Antibody substitutions against a YCII-related protein

A proline in one of the target's helices lies at the centre of this site, where both antibody chains reach it. The target is a YCII-related domain-containing protein from a Rhodospirillaceae bacterium, and the binder is an antibody Fv.

Target sequence, possibly one domain of the full protein: MRYALVRRDRPGREEQRAKLQPAHVAYQEPFLKLMVYGGGLVKEGIDISSDVDIRDITGNVIVFEADRKTVEDFHRNDPYTLENMFEFAIIEPVWQRVPDPDAD

Starting heavy-chain and light-chain variable domains: VH: QVQLVQSGAEVKKPGASVKVSCKASGYTFTRSYINWVRQAPGQGLEWMGLIDFNYGIANYAQKLQGRVTMTTDTSTSTAYMELRSLRSDDTAVYYCARKPIYKKDIYWGQGTLVTVSS VL: DIQMTQSPSSLSASVGDRVTITCKASQNIHLVLGWYQQKPGKAPKRLIYSASSLDSGVPSRFSGSGSGTEFTLTISNLQPEDFATYYCQQLHRSPYTFGQGTKLEIK

Numbering runs sequentially along each chain. The proline is target Pro22, and its helical stretch continues through Ala23, Val25, Ala26 and Tyr27 to Glu29 and Pro30. The light chain also reaches the target's helical Asn77 and Glu83, while the heavy chain reaches an acidic loop of Asp51, Val52 and Asp53.

Every structure and effect described here comes from a computer prediction, and none is measured. Each design is built on and compared with the parent, the best design up to that point.

Design 1. With methionine in place of heavy-chain Leu50 and threonine in place of light-chain Ser50, the design comes out far behind in the prediction. In the parent, the leucine rests against target Pro22 and the serine against target Pro30. The variant cannot be placed on the target with confidence, so its contacts are unknown. A longer or newly branched side chain may fit poorly against a rigid proline ring, but either substitution could be responsible.

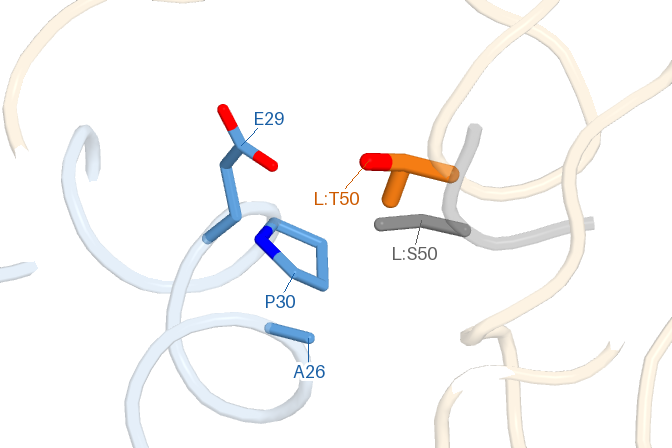
Threonine in place of light-chain Ser50 near target Ala26, Glu29 and Pro30, with the old side chain gray, the new one orange and the target's residues blue. The close-ups each come from a single predicted structure, whose polar contacts are dashed; some don't hold up in repeat predictions, and the text doesn't count them.

Design 2. Tryptophan in place of heavy-chain Tyr55, together with phenylalanine in place of light-chain Tyr96, leaves predicted affinity about level. The tryptophan keeps the tyrosine's hydrogen bond to target Asp51 and still lies along the loop, although its backbone hydrogen bond goes to target Val52 instead of Asp53. The phenylalanine stays against target Pro22 and Ala23 but has no hydroxyl to bond to the Ala23 backbone. Both rings seem to do much the same job as those they replace. The parent is kept.

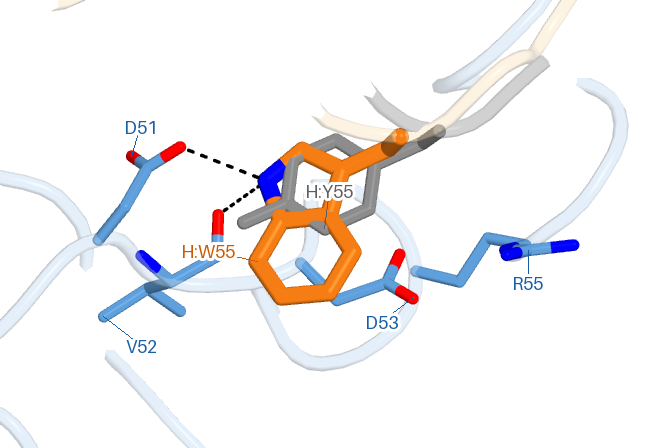
Tryptophan in place of heavy-chain Tyr55, with target Asp51, Val52, Asp53 and Arg55.

Design 3. Leucine in place of heavy-chain Ala58 and leucine in place of light-chain Tyr96 are together expected to reduce affinity. The parent's alanine hydrogen-bonds through its backbone to target Lys19, and its tyrosine covers target Pro22 and Ala23. No reliable binding arrangement emerges for the variant. Since phenylalanine is tolerated at light-chain 96 in design 2, losing the flat ring is a plausible cause, though the leucine at heavy-chain 58 cannot be excluded.

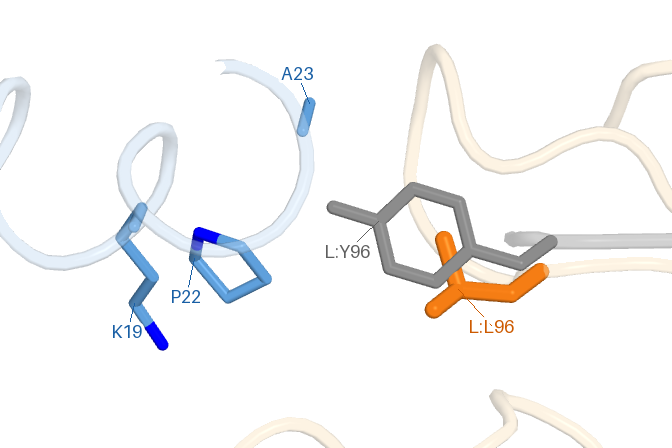
Leucine in place of light-chain Tyr96, with target Lys19, Pro22 and Ala23.

Design 4. Phenylalanine in place of heavy-chain Tyr33 comes out ahead in the prediction. The tyrosine hydrogen-bonds to target Gln21 and sits against Gln21 and Pro22. Phenylalanine gives up the bond, keeps the packing and also reaches target Val25. A hydroxyl must shed water to enter an interface, so its hydrogen bond is not always a net gain, and this largely nonpolar patch may suit a plain ring. This design becomes the parent.

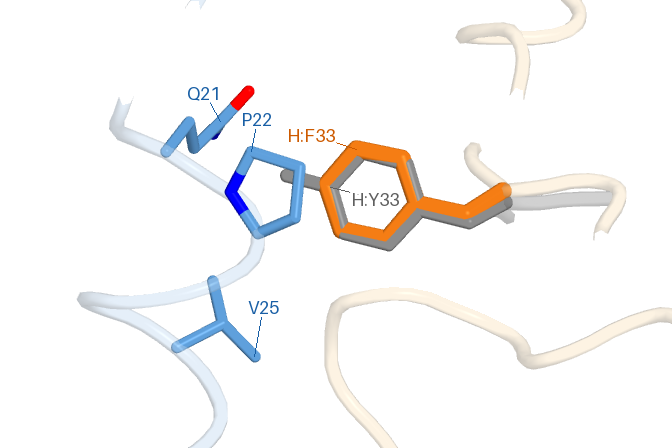
Phenylalanine in place of heavy-chain Tyr33, with target Gln21, Pro22 and Val25.

Design 5. Serine in place of heavy-chain Phe33, paired with tyrosine in place of light-chain Leu91, is expected to reduce affinity sharply. In the parent, the phenylalanine spans target Gln21, Pro22 and Val25, and the leucine meets target Ala26. The variant's position on the target is uncertain. Serine is probably too small to cover the helix as the ring does, and tyrosine may crowd the alanine, but the two effects cannot be separated.

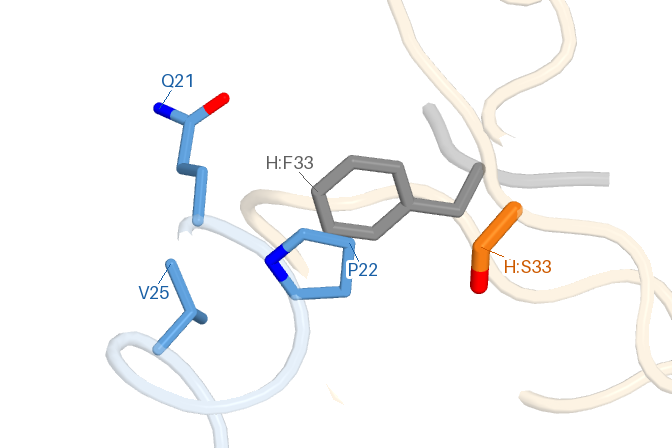
Serine in place of heavy-chain Phe33, with target Gln21, Pro22 and Val25.

Design 6. Putting threonine in place of heavy-chain Ala58 and phenylalanine in place of light-chain His92 is expected to enhance affinity. The threonine preserves the backbone hydrogen bond to target Lys19. Where the histidine only grazes target Ala23, Pro79 and Leu82, the phenylalanine settles against Tyr27, Pro79 and Leu82, a hydrophobic cluster well matched to a nonpolar ring. That is the likelier source of the gain, although neither substitution is tested alone.

Elsewhere, heavy-chain Lys104 gains contact with target Glu29. Heavy-chain Phe33 loses target Val25, light-chain Leu91 loses target Ala26, and heavy-chain Tyr55 drops its bond to the target Asp53 backbone. Both substitutions pass into the new parent.

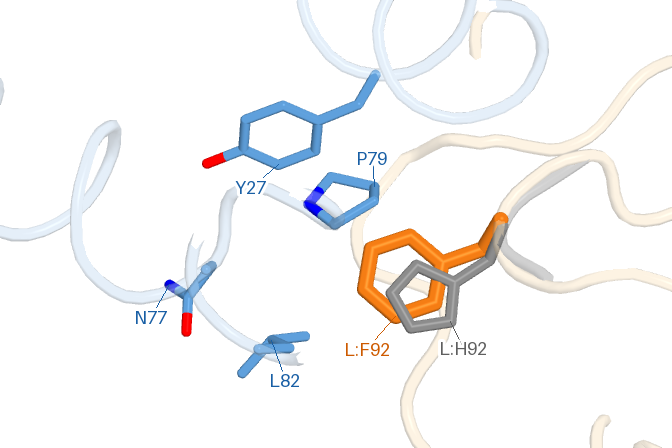
Phenylalanine in place of light-chain His92, with target Tyr27, Asn77, Pro79 and Leu82.

Design 7. The design with asparagine in place of heavy-chain Tyr55 and tyrosine in place of light-chain Leu31 falls behind in the prediction. The shorter asparagine loses the hydrogen bond to target Asp51 and only brushes Asp53 and Ile54. The new tyrosine keeps the leucine's contact with target Pro30, adds Tyr27 and Phe31, and hydrogen-bonds to the Tyr27 backbone. Heavy-chain Lys104 leaves target Glu29. The added light-chain contacts are not enough to make the pair favorable.

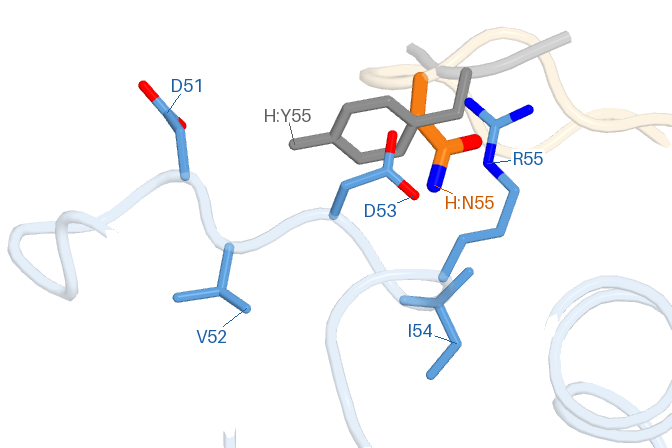
Asparagine in place of heavy-chain Tyr55, with the target segment from Asp51 to Arg55.

Design 8. Serine in place of heavy-chain Asp52 and lysine in place of heavy-chain Asn59 put the design far behind in the prediction. The parent's aspartate has only marginal contact with target Gln21, while its asparagine hydrogen-bonds to the backbone of target Lys19. The variant yields no trustworthy complex. Removing a negative charge and adding a positive one near Lys19 could be unfavorable, as could losing the asparagine's amide.

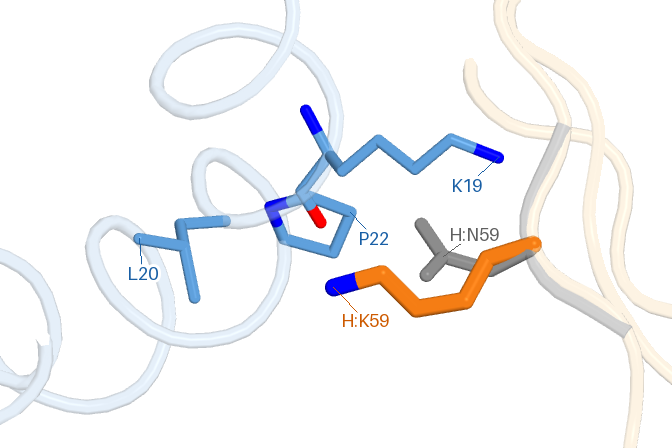
Lysine in place of heavy-chain Asn59, with the variant overlaid on the parent's pose beside target Lys19, Leu20 and Pro22.

Design 9. Aspartate in place of heavy-chain Arg31, with tyrosine in place of heavy-chain Phe33, makes little difference to predicted affinity. The arginine forms a salt bridge with target Asp51 and a hydrogen bond to target Gln21, whereas the aspartate brings a like charge close to Asp51. The tyrosine restores its own bond to Gln21, and heavy-chain Tyr55 regains the target Asp53 backbone. These bonds may offset the lost salt bridge, but the contacts do not fully explain why reversing both a charge and the substitution of design 4 costs so little. The parent stays.

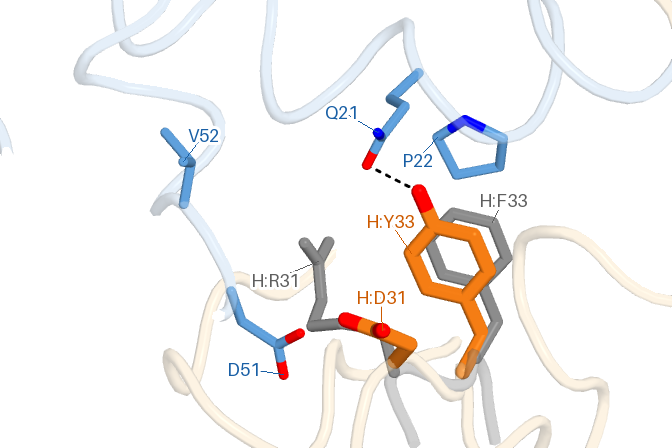
Tyrosine in place of heavy-chain Phe33 and aspartate in place of heavy-chain Arg31, with target Gln21, Pro22, Asp51 and Val52.

Design 10. Affinity is expected to drop with arginine in place of light-chain Leu31 and leucine in place of light-chain Phe92. The arginine finds no lasting partner, leaving the contact with target Pro30 unreplaced. The leucine at 92 holds target Pro79 and Leu82 but no longer reaches Tyr27. Light-chain Leu91 recovers target Ala26, while light-chain Tyr96 loses its bond to the target Ala23 backbone. Both substitutions reduce nonpolar coverage, which may account for the decline.

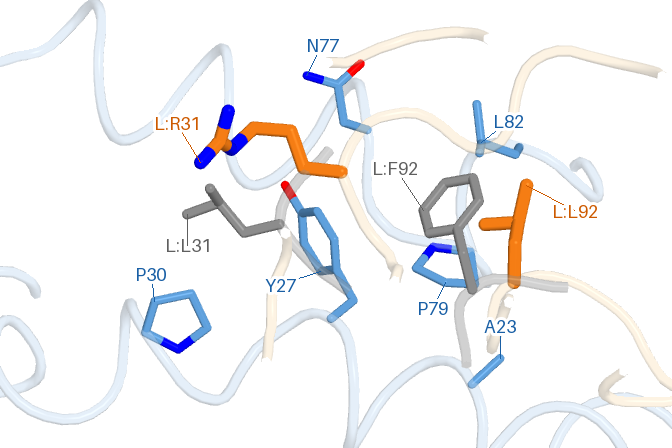
Leucine in place of light-chain Phe92 and arginine in place of light-chain Leu31, with target Ala23, Tyr27, Pro30, Asn77, Pro79 and Leu82.

Design 11. Glutamate in place of heavy-chain Thr58 comes out roughly even in the prediction. It retains the backbone hydrogen bond to target Lys19 and adds a salt bridge with the same residue, while heavy-chain Lys104 loses target Glu29. Ion pairs at the edge of an interface compete with water, which may be why this one brings no evident benefit. Threonine remains in the parent.

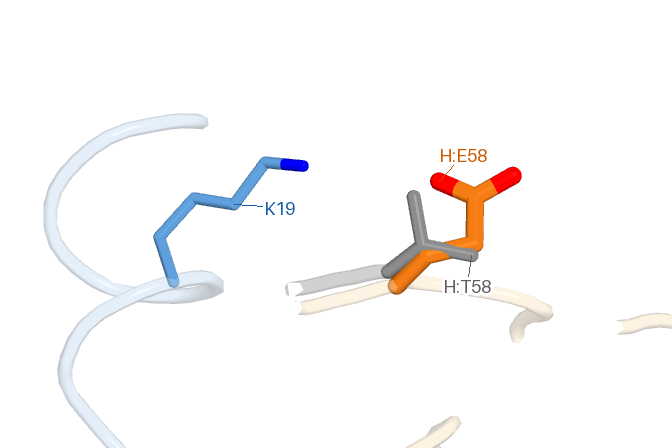
Glutamate in place of heavy-chain Thr58, with target Lys19.

Design 12. With valine in place of heavy-chain Leu50 and leucine in place of heavy-chain Ile57, expected affinity is essentially unchanged. The shorter valine makes only slight contact with target Pro22, and the leucine lies against target Ala18 and Arg55 just as isoleucine does. Heavy-chain Phe33 regains target Val25, and heavy-chain Tyr55 regains the target Asp53 backbone. Close packing from heavy-chain 50 thus appears dispensable here, and neither substitution is carried forward.

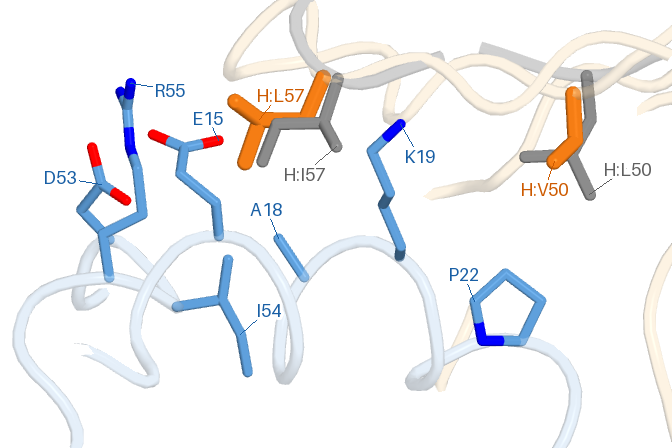
Leucine in place of heavy-chain Ile57 and valine in place of heavy-chain Leu50, with target residues including Ala18, Lys19, Pro22 and Arg55.

Design 13. Asparagine in place of heavy-chain Tyr55, this time with leucine in place of light-chain Val32, comes out behind in the prediction. The asparagine again loses target Asp51 and only skims the loop. The leucine meets target Ala26 and Tyr27 as valine does, but contacts change around it: light-chain His30 loses target Asn77, light-chain Leu31 loses target Pro30, and heavy-chain Asn59 loses the target Lys19 backbone.

In exchange, heavy-chain Phe33 reaches target Val25, heavy-chain Asn54 hydrogen-bonds to target Asp51, and heavy-chain Lys99 forms a salt bridge with target Glu29. Such widespread change suggests that the larger leucine may shift how the antibody sits.

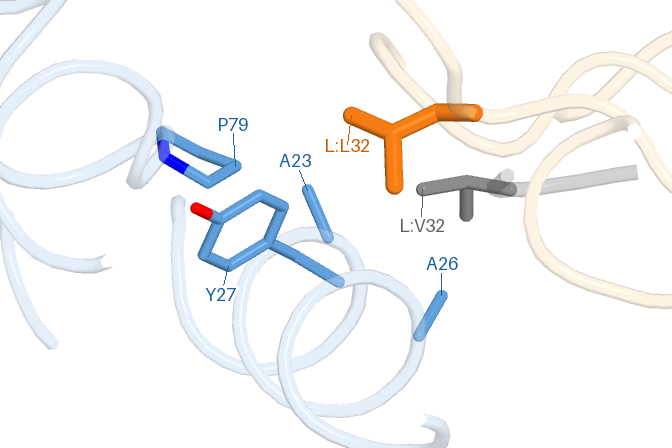
Leucine in place of light-chain Val32, with target Ala23, Ala26, Tyr27 and Pro79.

Design 14. Threonine in place of heavy-chain Tyr55 and phenylalanine in place of heavy-chain Asn59 are expected to reduce affinity greatly. The threonine loses the bond to target Asp51 and lightly brushes Asp53, Ile54 and Arg55. The phenylalanine leans on target Lys19 and Pro22 but cannot supply the asparagine's hydrogen bond to the Lys19 backbone. Heavy-chain Lys104 also loses target Glu29. As in design 8, a large predicted loss accompanies replacement of Asn59, though again with a second substitution present.

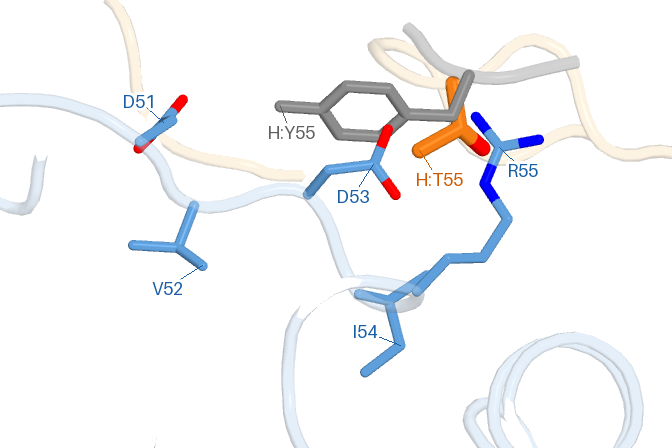
Threonine in place of heavy-chain Tyr55, with the target segment from Asp51 to Arg55.

Design 15. On its own, asparagine in place of heavy-chain Tyr55 comes out about level in the prediction, and the parent is kept. The bond to target Asp51 disappears, only faint contact with Asp53, Ile54 and Arg55 remains, and heavy-chain Lys104 loses target Glu29. These contacts apparently contribute little. The losses in designs 7 and 13 therefore point to light-chain Tyr31 and Leu32, either alone or in combination with the asparagine. Suspicion in design 14 also shifts toward heavy-chain Phe59, although threonine at 55 is not tested alone.

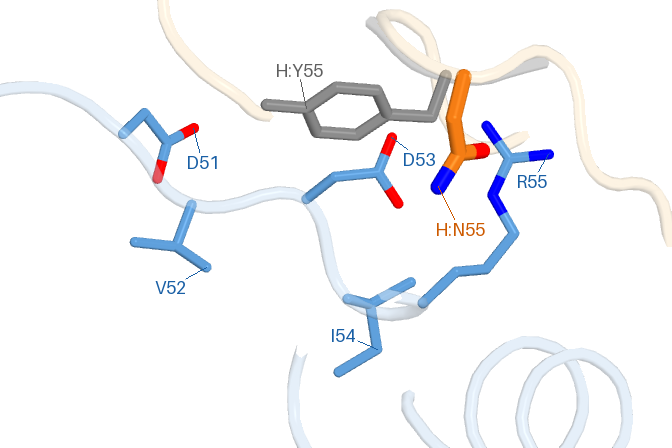
Asparagine in place of heavy-chain Tyr55, beside target Asp51, Val52, Asp53, Ile54 and Arg55.

Design 16. Leucine in place of heavy-chain Ile106, together with phenylalanine in place of light-chain Tyr96, comes out ahead in the prediction. Neither residue at heavy-chain 106 touches the target consistently. The phenylalanine keeps target Pro22 and Ala23 while giving up the bond to the Ala23 backbone. Heavy-chain Phe33 regains target Val25, and heavy-chain Lys104 loses target Glu29. The same phenylalanine is part of the neutral design 2, so the gain may depend on its surroundings or on an indirect effect of the leucine, and the contacts do not settle which. Both are carried forward.

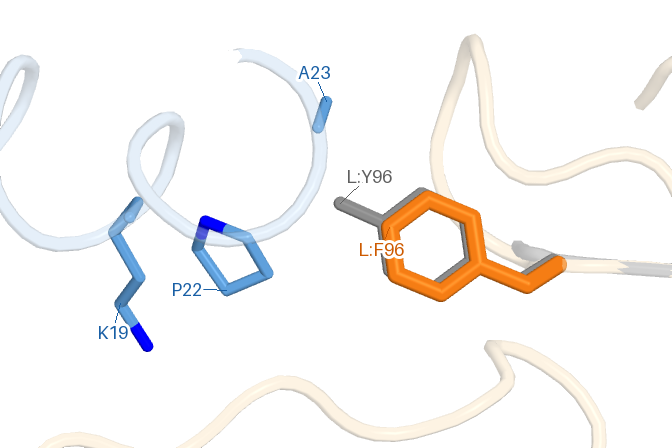
Phenylalanine in place of light-chain Tyr96, with target Lys19, Pro22 and Ala23.

Design 16 is the best overall, with a confidently modelled interface, and it comes out far ahead of the starting antibody in the prediction. It carries heavy-chain Phe33, Thr58 and Leu106 and light-chain Phe92 and Phe96.

Final sequences: VH: QVQLVQSGAEVKKPGASVKVSCKASGYTFTRSFINWVRQAPGQGLEWMGLIDFNYGITNYAQKLQGRVTMTTDTSTSTAYMELRSLRSDDTAVYYCARKPIYKKDLYWGQGTLVTVSS VL: DIQMTQSPSSLSASVGDRVTITCKASQNIHLVLGWYQQKPGKAPKRLIYSASSLDSGVPSRFSGSGSGTEFTLTISNLQPEDFATYYCQQLFRSPFTFGQGTKLEIK

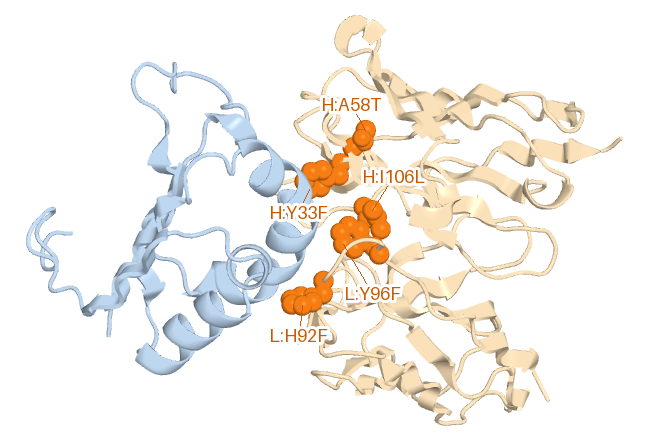
The whole final complex, with the target pale blue, the binder pale orange and the side chains that differ from the start as orange spheres.

For this target, the predictions favor nonpolar aromatic rings over the helical surface. Phenylalanine at heavy-chain 33 covers target Gln21, Pro22 and Val25, at light-chain 96 it covers target Pro22 and Ala23, and at light-chain 92 it meets target Tyr27, Pro79 and Leu82. Only the first is supported by a lone substitution. Around these rings, the predictions favor keeping heavy-chain Asn59 for the target Lys19 backbone, light-chain Val32 for target Ala26 and Tyr27, and light-chain Leu31 for target Pro30.

The periphery appears more permissive. Heavy-chain Arg31 and Tyr55 engage the acidic loop in the final design, yet designs without one or the other come out level in the prediction, as does one with an extra salt bridge to target Lys19. Light-chain Arg93 pairs with target Glu83 but is never varied.

The changes to avoid, all inferred from paired substitutions, are removing the rings at heavy-chain 33 and light-chain 92 and 96, replacing heavy-chain Asn59, and enlarging light-chain 31 or 32. The predictions also urge caution with longer or bulkier side chains at heavy-chain 50 and light-chain 50 and 91, which face the target's prolines and Ala26.